Student: The target is a bacterial restriction endonuclease subunit S, or possibly one domain of it: MNLDVELWASFQVKDILSIHNGKGITTEEIEENAGDFVVVQSGEENNGVLGKIDLDYCKSKGYTYTEKPCLTVARSGSAGFVSFQKNGCVVGDNAKILLLPDEVAKAEICLFLQTILLANRFKYNYGRTIANDKYMNEIIKLPINHKGEPDFEFMENYIKSLPYGDRV

The starting design is a 67-residue minibinder: MKKKKSKEEEEEEEEEEKKEFLEALYEMLKKLRKQINIDELSKEEKEELEEQLKAMRKIMEAAIENL

Where do they meet?

Tutor: The binder lays two helices across a largely hydrophobic patch, including target F112, T115, I116, L118 and A119, and reaches the target loop around Y164. Every structure and outcome here is predicted, not measured.

Student: Binder E14 hydrogen-bonds to target Y164, and binder K31 rests on target L3. Is E14->Q + K31->R predicted to bind better, worse or the same?

Tutor: The same, so the parent sequence, our best so far, stays. Q14 only grazes Y164 and R167, while R31 keeps L3. The hydrogen bond seems dispensable.

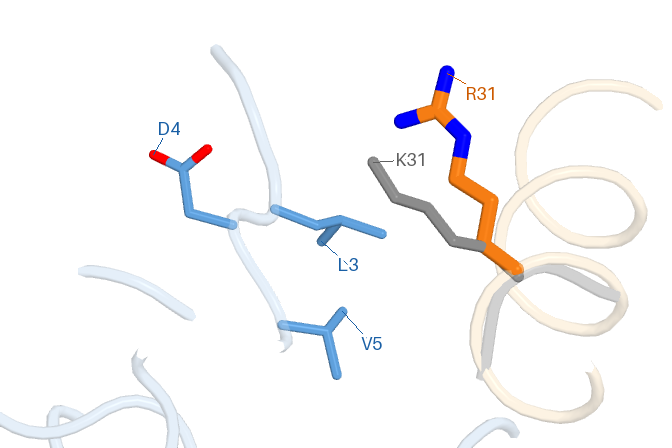
K31->R beside target L3, D4 and V5, with the old side chain gray, the new one orange and target residues blue. Throughout, dashed lines are the polar contacts of just the one model drawn; the discussion ignores those that don't recur across predictions.

Student: Binder M28 contacts target L3, F112, T115 and Y158. How would you classify the modelled effect of M28->F?

Tutor: Neutral. The ring trades Y158 for target W8, and binder F21 loses target Y164. Either hydrophobic side chain appears to serve.

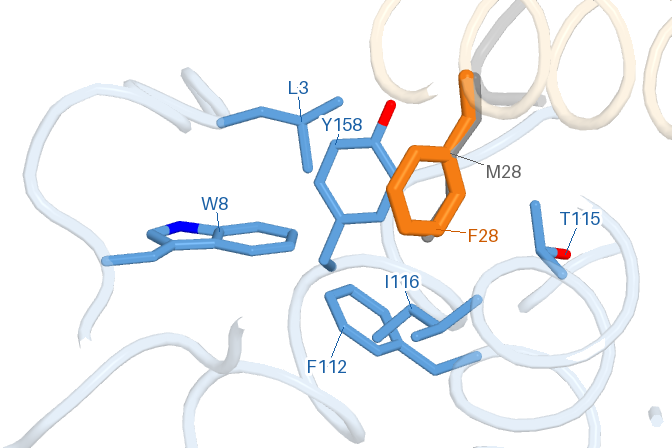
M28->F among target L3, W8, F112, T115, I116 and Y158.

Student: Binder K18 lies against target Y164, and binder L32 against target V5, W8, T115, I116 and A119. Briefly, K18->Q + L32->T and predicted binding?

Tutor: It impairs it greatly. Q18 keeps Y164, but T32 retains only I116 and A119, and binder A63 leaves target F84. I suspect the small, polar threonine in a greasy pocket, though neither mutation is tested alone.

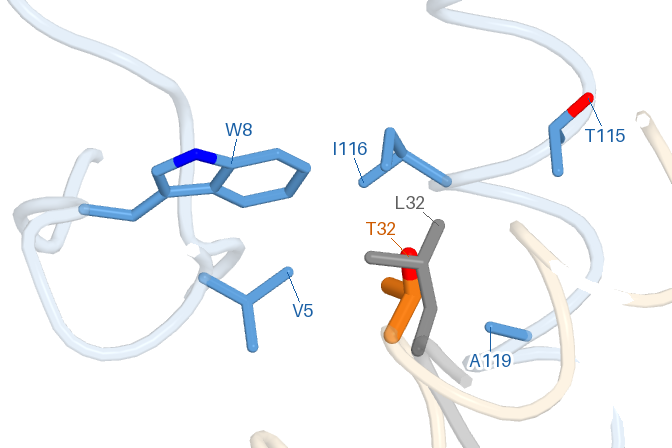
L32->T with target V5, W8, T115, I116 and A119.

Student: Binder L25, in the first helix, only brushes target T115, I159 and L162. Does L25->S improve predicted binding?

Tutor: It appears not; it worsens sharply, and the mutant has no reliable docked position. Such light contacts don't explain that. Perhaps leucine supports the binder's fold or shields neighbouring hydrophobic contacts from water.

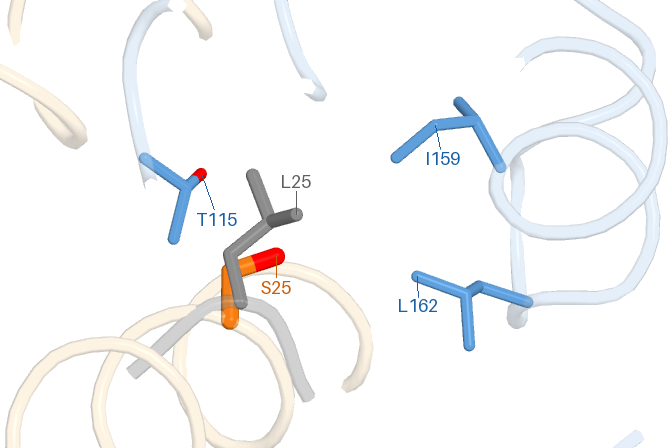
L25->S laid onto the parent's pose, near target T115, I159 and L162.

Student: Back to binder K31, on target L3. True or false: K31->Q changes computed binding very little.

Tutor: True. Glutamine keeps L3, so the positive charge seems unnecessary. Elsewhere, binder Q52 gains packing and a hydrogen bond with target Y126, to no evident benefit.

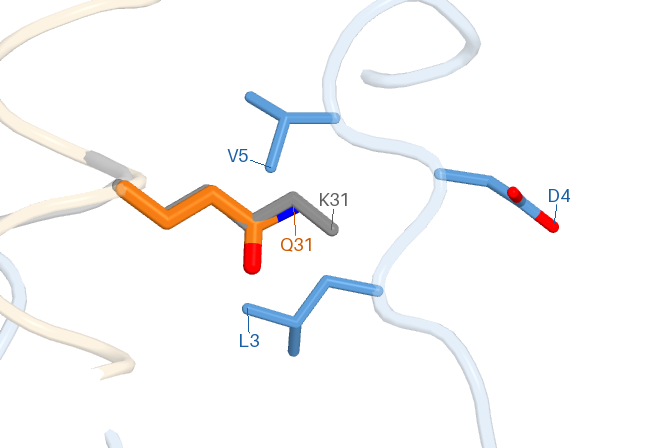
K31->Q beside target L3, D4 and V5.

Student: In the parent sequence, binder Q52 touches target F122 from the second helix. What is the expected outcome of Q52->T?

Tutor: Likely comparable. The shorter threonine still reaches F122.

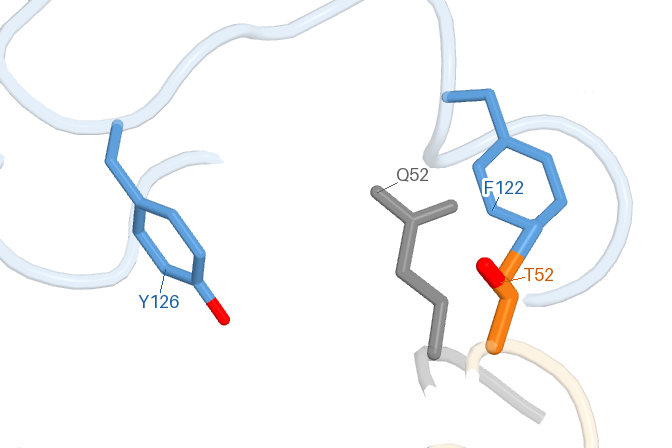
Q52->T near target F122 and Y126.

Student: Binder R33 also leans on target F122. Is R33->E predicted to be better, worse or the same?

Tutor: The same. Glutamate keeps the contact despite the reversed charge, suggesting that the ring mostly uses the side chain's carbon stem.

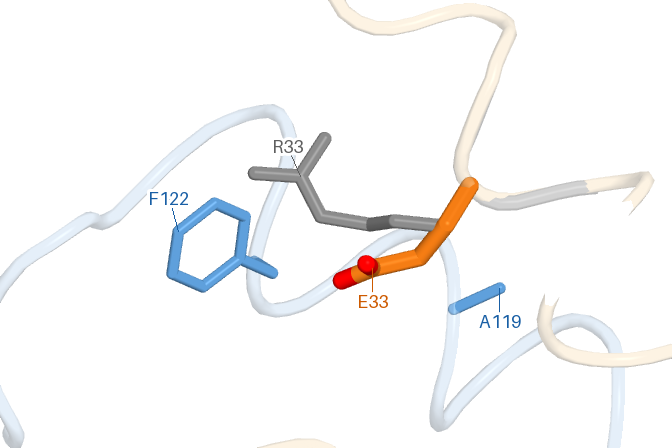
R33->E near target A119 and F122.

Student: Binder A63, late in the second helix, meets target F84. Is A63->T enhancing, neutral or detrimental for predicted affinity?

Tutor: Enhancing, and this mutant becomes the parent sequence. T63 keeps F84 and hydrogen-bonds to target Q114. Binder N66 and L67 gain target N47 and F84 respectively, although binder E14 loses its hydrogen bond. Threonine's methyl and hydroxyl plausibly suit a spot with both aromatic and polar neighbours.

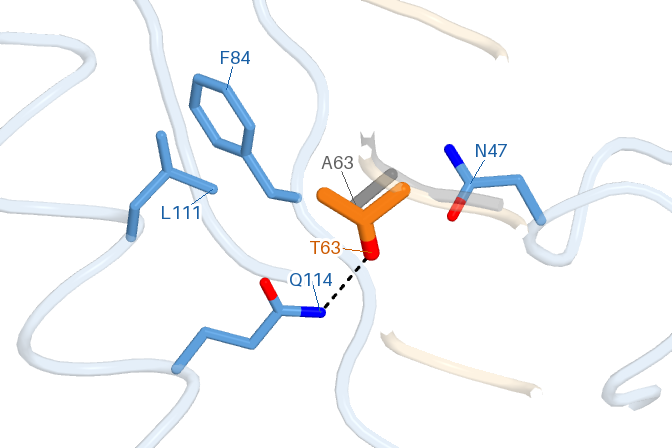
A63->T among target N47, F84, L111 and Q114.

Student: A turn earlier, binder I59 sits against target F81 and L118. What does I59->T do to modelled binding?

Tutor: It impairs it. T59 keeps only F81. Binder T63 gains a hydrogen bond to target N47, but binder N66 loses N47 and binder R33 loses target F122. A hydroxyl probably suits this nonpolar spot poorly.

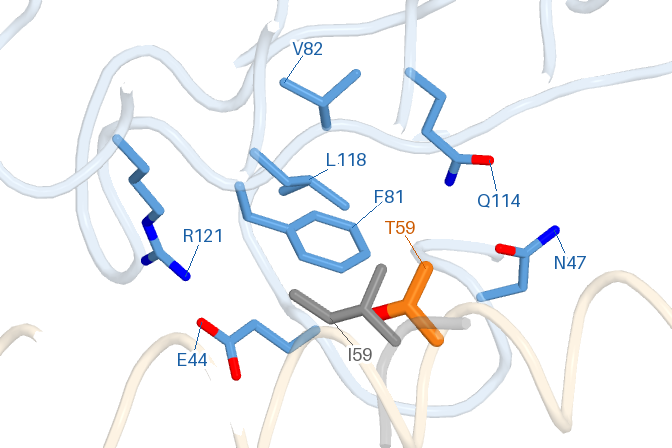
I59->T with nearby target residues including F81 and L118.

Student: Binder F21 spans target L111, I159, L162, P163, Y164, G165 and V168. Is predicted binding improved by F21->M?

Tutor: It appears not; little changes. M21 keeps only L111, L162 and Y164, and binder M60 and N66 lose contacts. However, binder L25 settles onto target L111 and L162, and binder T63 onto target Q114, which may compensate.

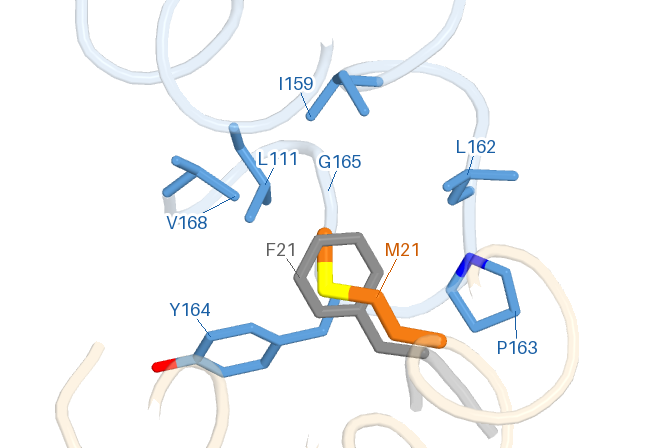
F21->M among target L111, I159, L162, P163, Y164, G165 and V168.

Student: Binder K31 now touches target L3 and V5 and hydrogen-bonds to L3's backbone. Binder I38, in the loop, has no lasting target contact. True or false: K31->L + I38->K changes predicted binding very little.

Tutor: False; it improves, and both mutations enter the parent sequence. L31 keeps L3 and V5 without the hydrogen bond, and K38 stays clear of the target. Binder I36 gains target A119, while binder Q52 leaves target F122. Leucine may suit its hydrophobic neighbours, and lysine an exposed loop, but the credit can't be divided.

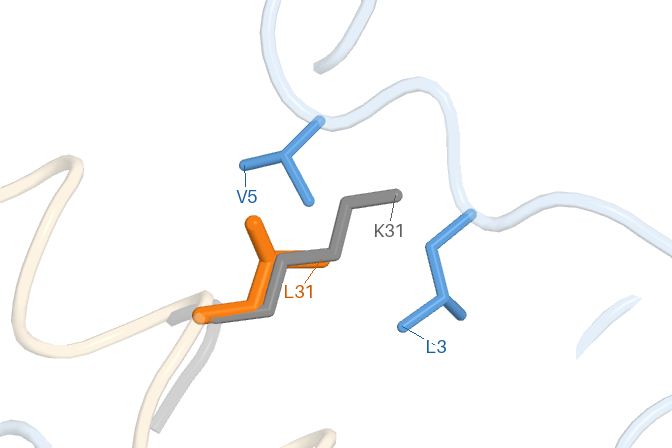
K31->L beside target L3 and V5.

Student: Binder I59 still contacts target F81 and L118. What should we expect from I59->T in this parent sequence?

Tutor: Likely impaired, and severely. T59 and binder M60 both lose L118, binder I36 loses target N120, and binder N66 loses target N47. The hydrogen bond from binder T63 to N47 reappears, but apparently cannot replace the packing.

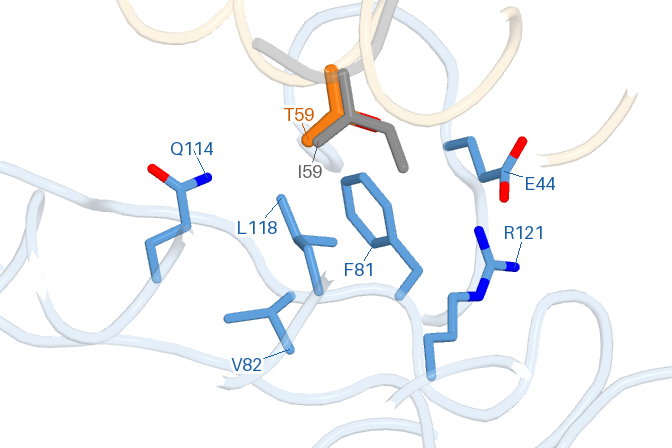
I59->T with target F81, L118 and surrounding residues.

Student: Binder Q35, late in the first helix, touches target V5. Is Q35->E better, worse or the same for predicted binding?

Tutor: The same. Glutamate has a similar shape and keeps V5, so this edge seems to tolerate charge.

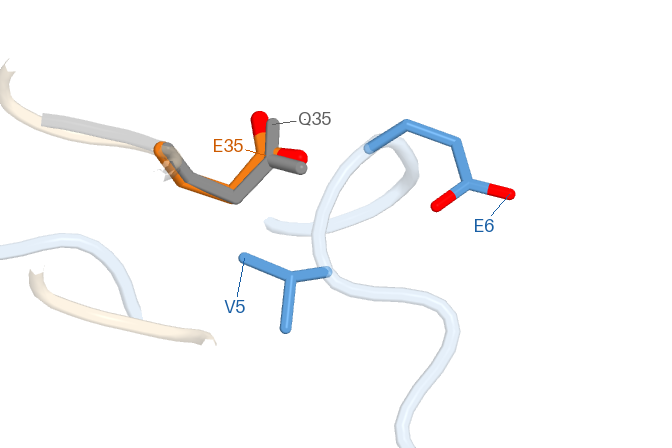
Q35->E beside target V5 and E6.

Student: Binder A24 touches target L162. How would you classify the computed effect of A24->H?

Tutor: Neutral. Histidine keeps L162 and adds target P163. There is apparently room for a ring, but no reward.

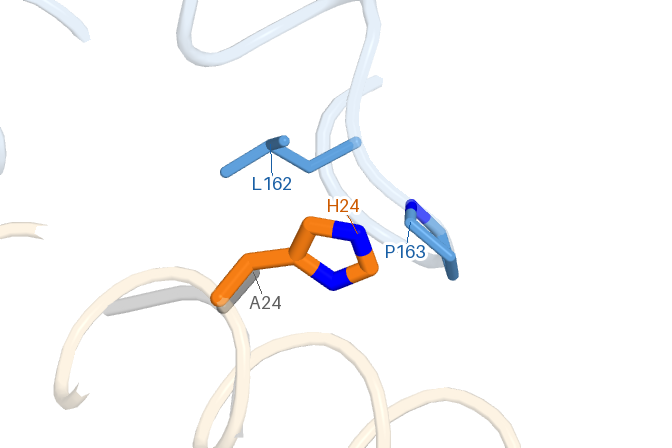
A24->H beside target L162 and P163.

Student: With binder Q35 on target V5, and binder I59 on target F81 and L118, what does Q35->E + I59->T do to predicted binding?

Tutor: It impairs it. Both positions keep their partners and binder R33 gains target A119, but binder N66 again loses target N47. Since Q35->E alone is neutral, threonine is the likely cause. It still reaches L118 here, so polarity or a looser fit may matter more than that contact.

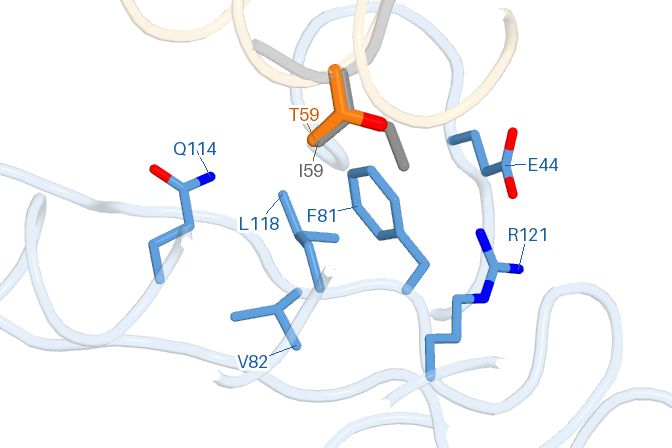
I59->T near target F81, V82, Q114 and L118.

Student: Binder L32 contacts target V5, W8, T115, I116 and A119, and binder M60 contacts target T115 and L118. Does L32->V + M60->L improve modelled binding?

Tutor: It appears not; it stays about level. V32 keeps W8, I116 and A119, while L60 trades T115 for target Q114. Binder M28 gains target I116 and binder T63 packs against Q114, but binder I36 loses target A119. Valine is about threonine's size, hinting that position 32 needs hydrophobicity more than length, though both mutants carry another mutation.

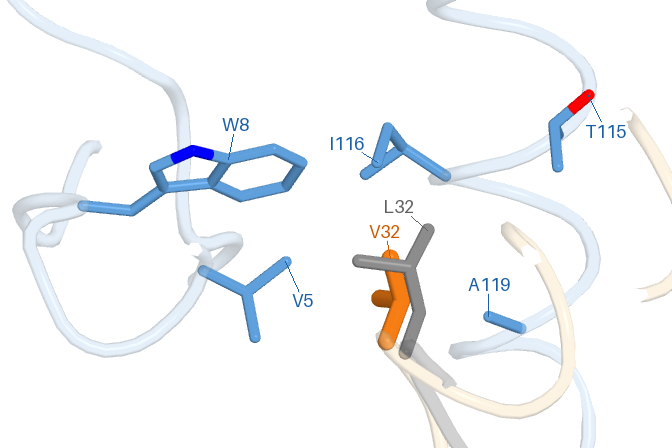
L32->V with target V5, W8, T115, I116 and A119.

Student: Which design is best overall?

Tutor: The one carrying K31->L + I38->K + A63->T, which has a confidently modelled interface and is predicted to bind far better than the start: MKKKKSKEEEEEEEEEEKKEFLEALYEMLKLLRKQINKDELSKEEKEELEEQLKAMRKIMEATIENL

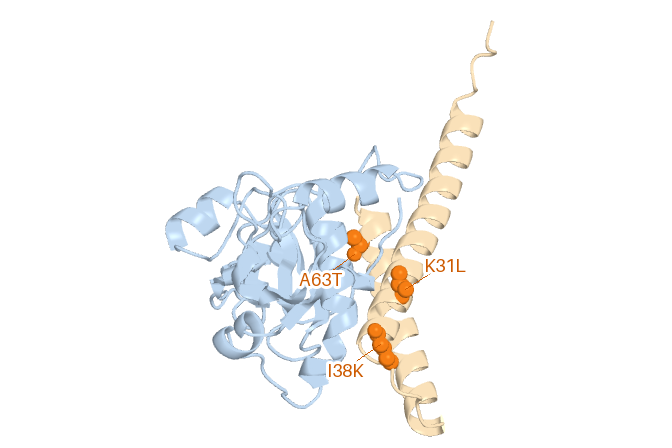
The final complex, with the target pale blue, the binder pale orange and side chains that differ from the start as orange spheres.

Student: So what does this target want from a binder?

Tutor: The predictions favor a hydrophobic face, with binder positions 21, 28, 29 and 32 covering the target's helices and the Y164 loop. Phenylalanine or methionine serves at 21 and 28. On the second helix, they favor isoleucine at 59 against target F81 and L118, a hydrophobic residue at 60, and threonine at 63 to pair with target Q114. Leucine at 31 with lysine at 38 is favored as a pair, while binder positions 24, 33, 35 and 52 tolerate the changes tried. Avoid small polar side chains at binder positions 25 and 59, and probably at 32.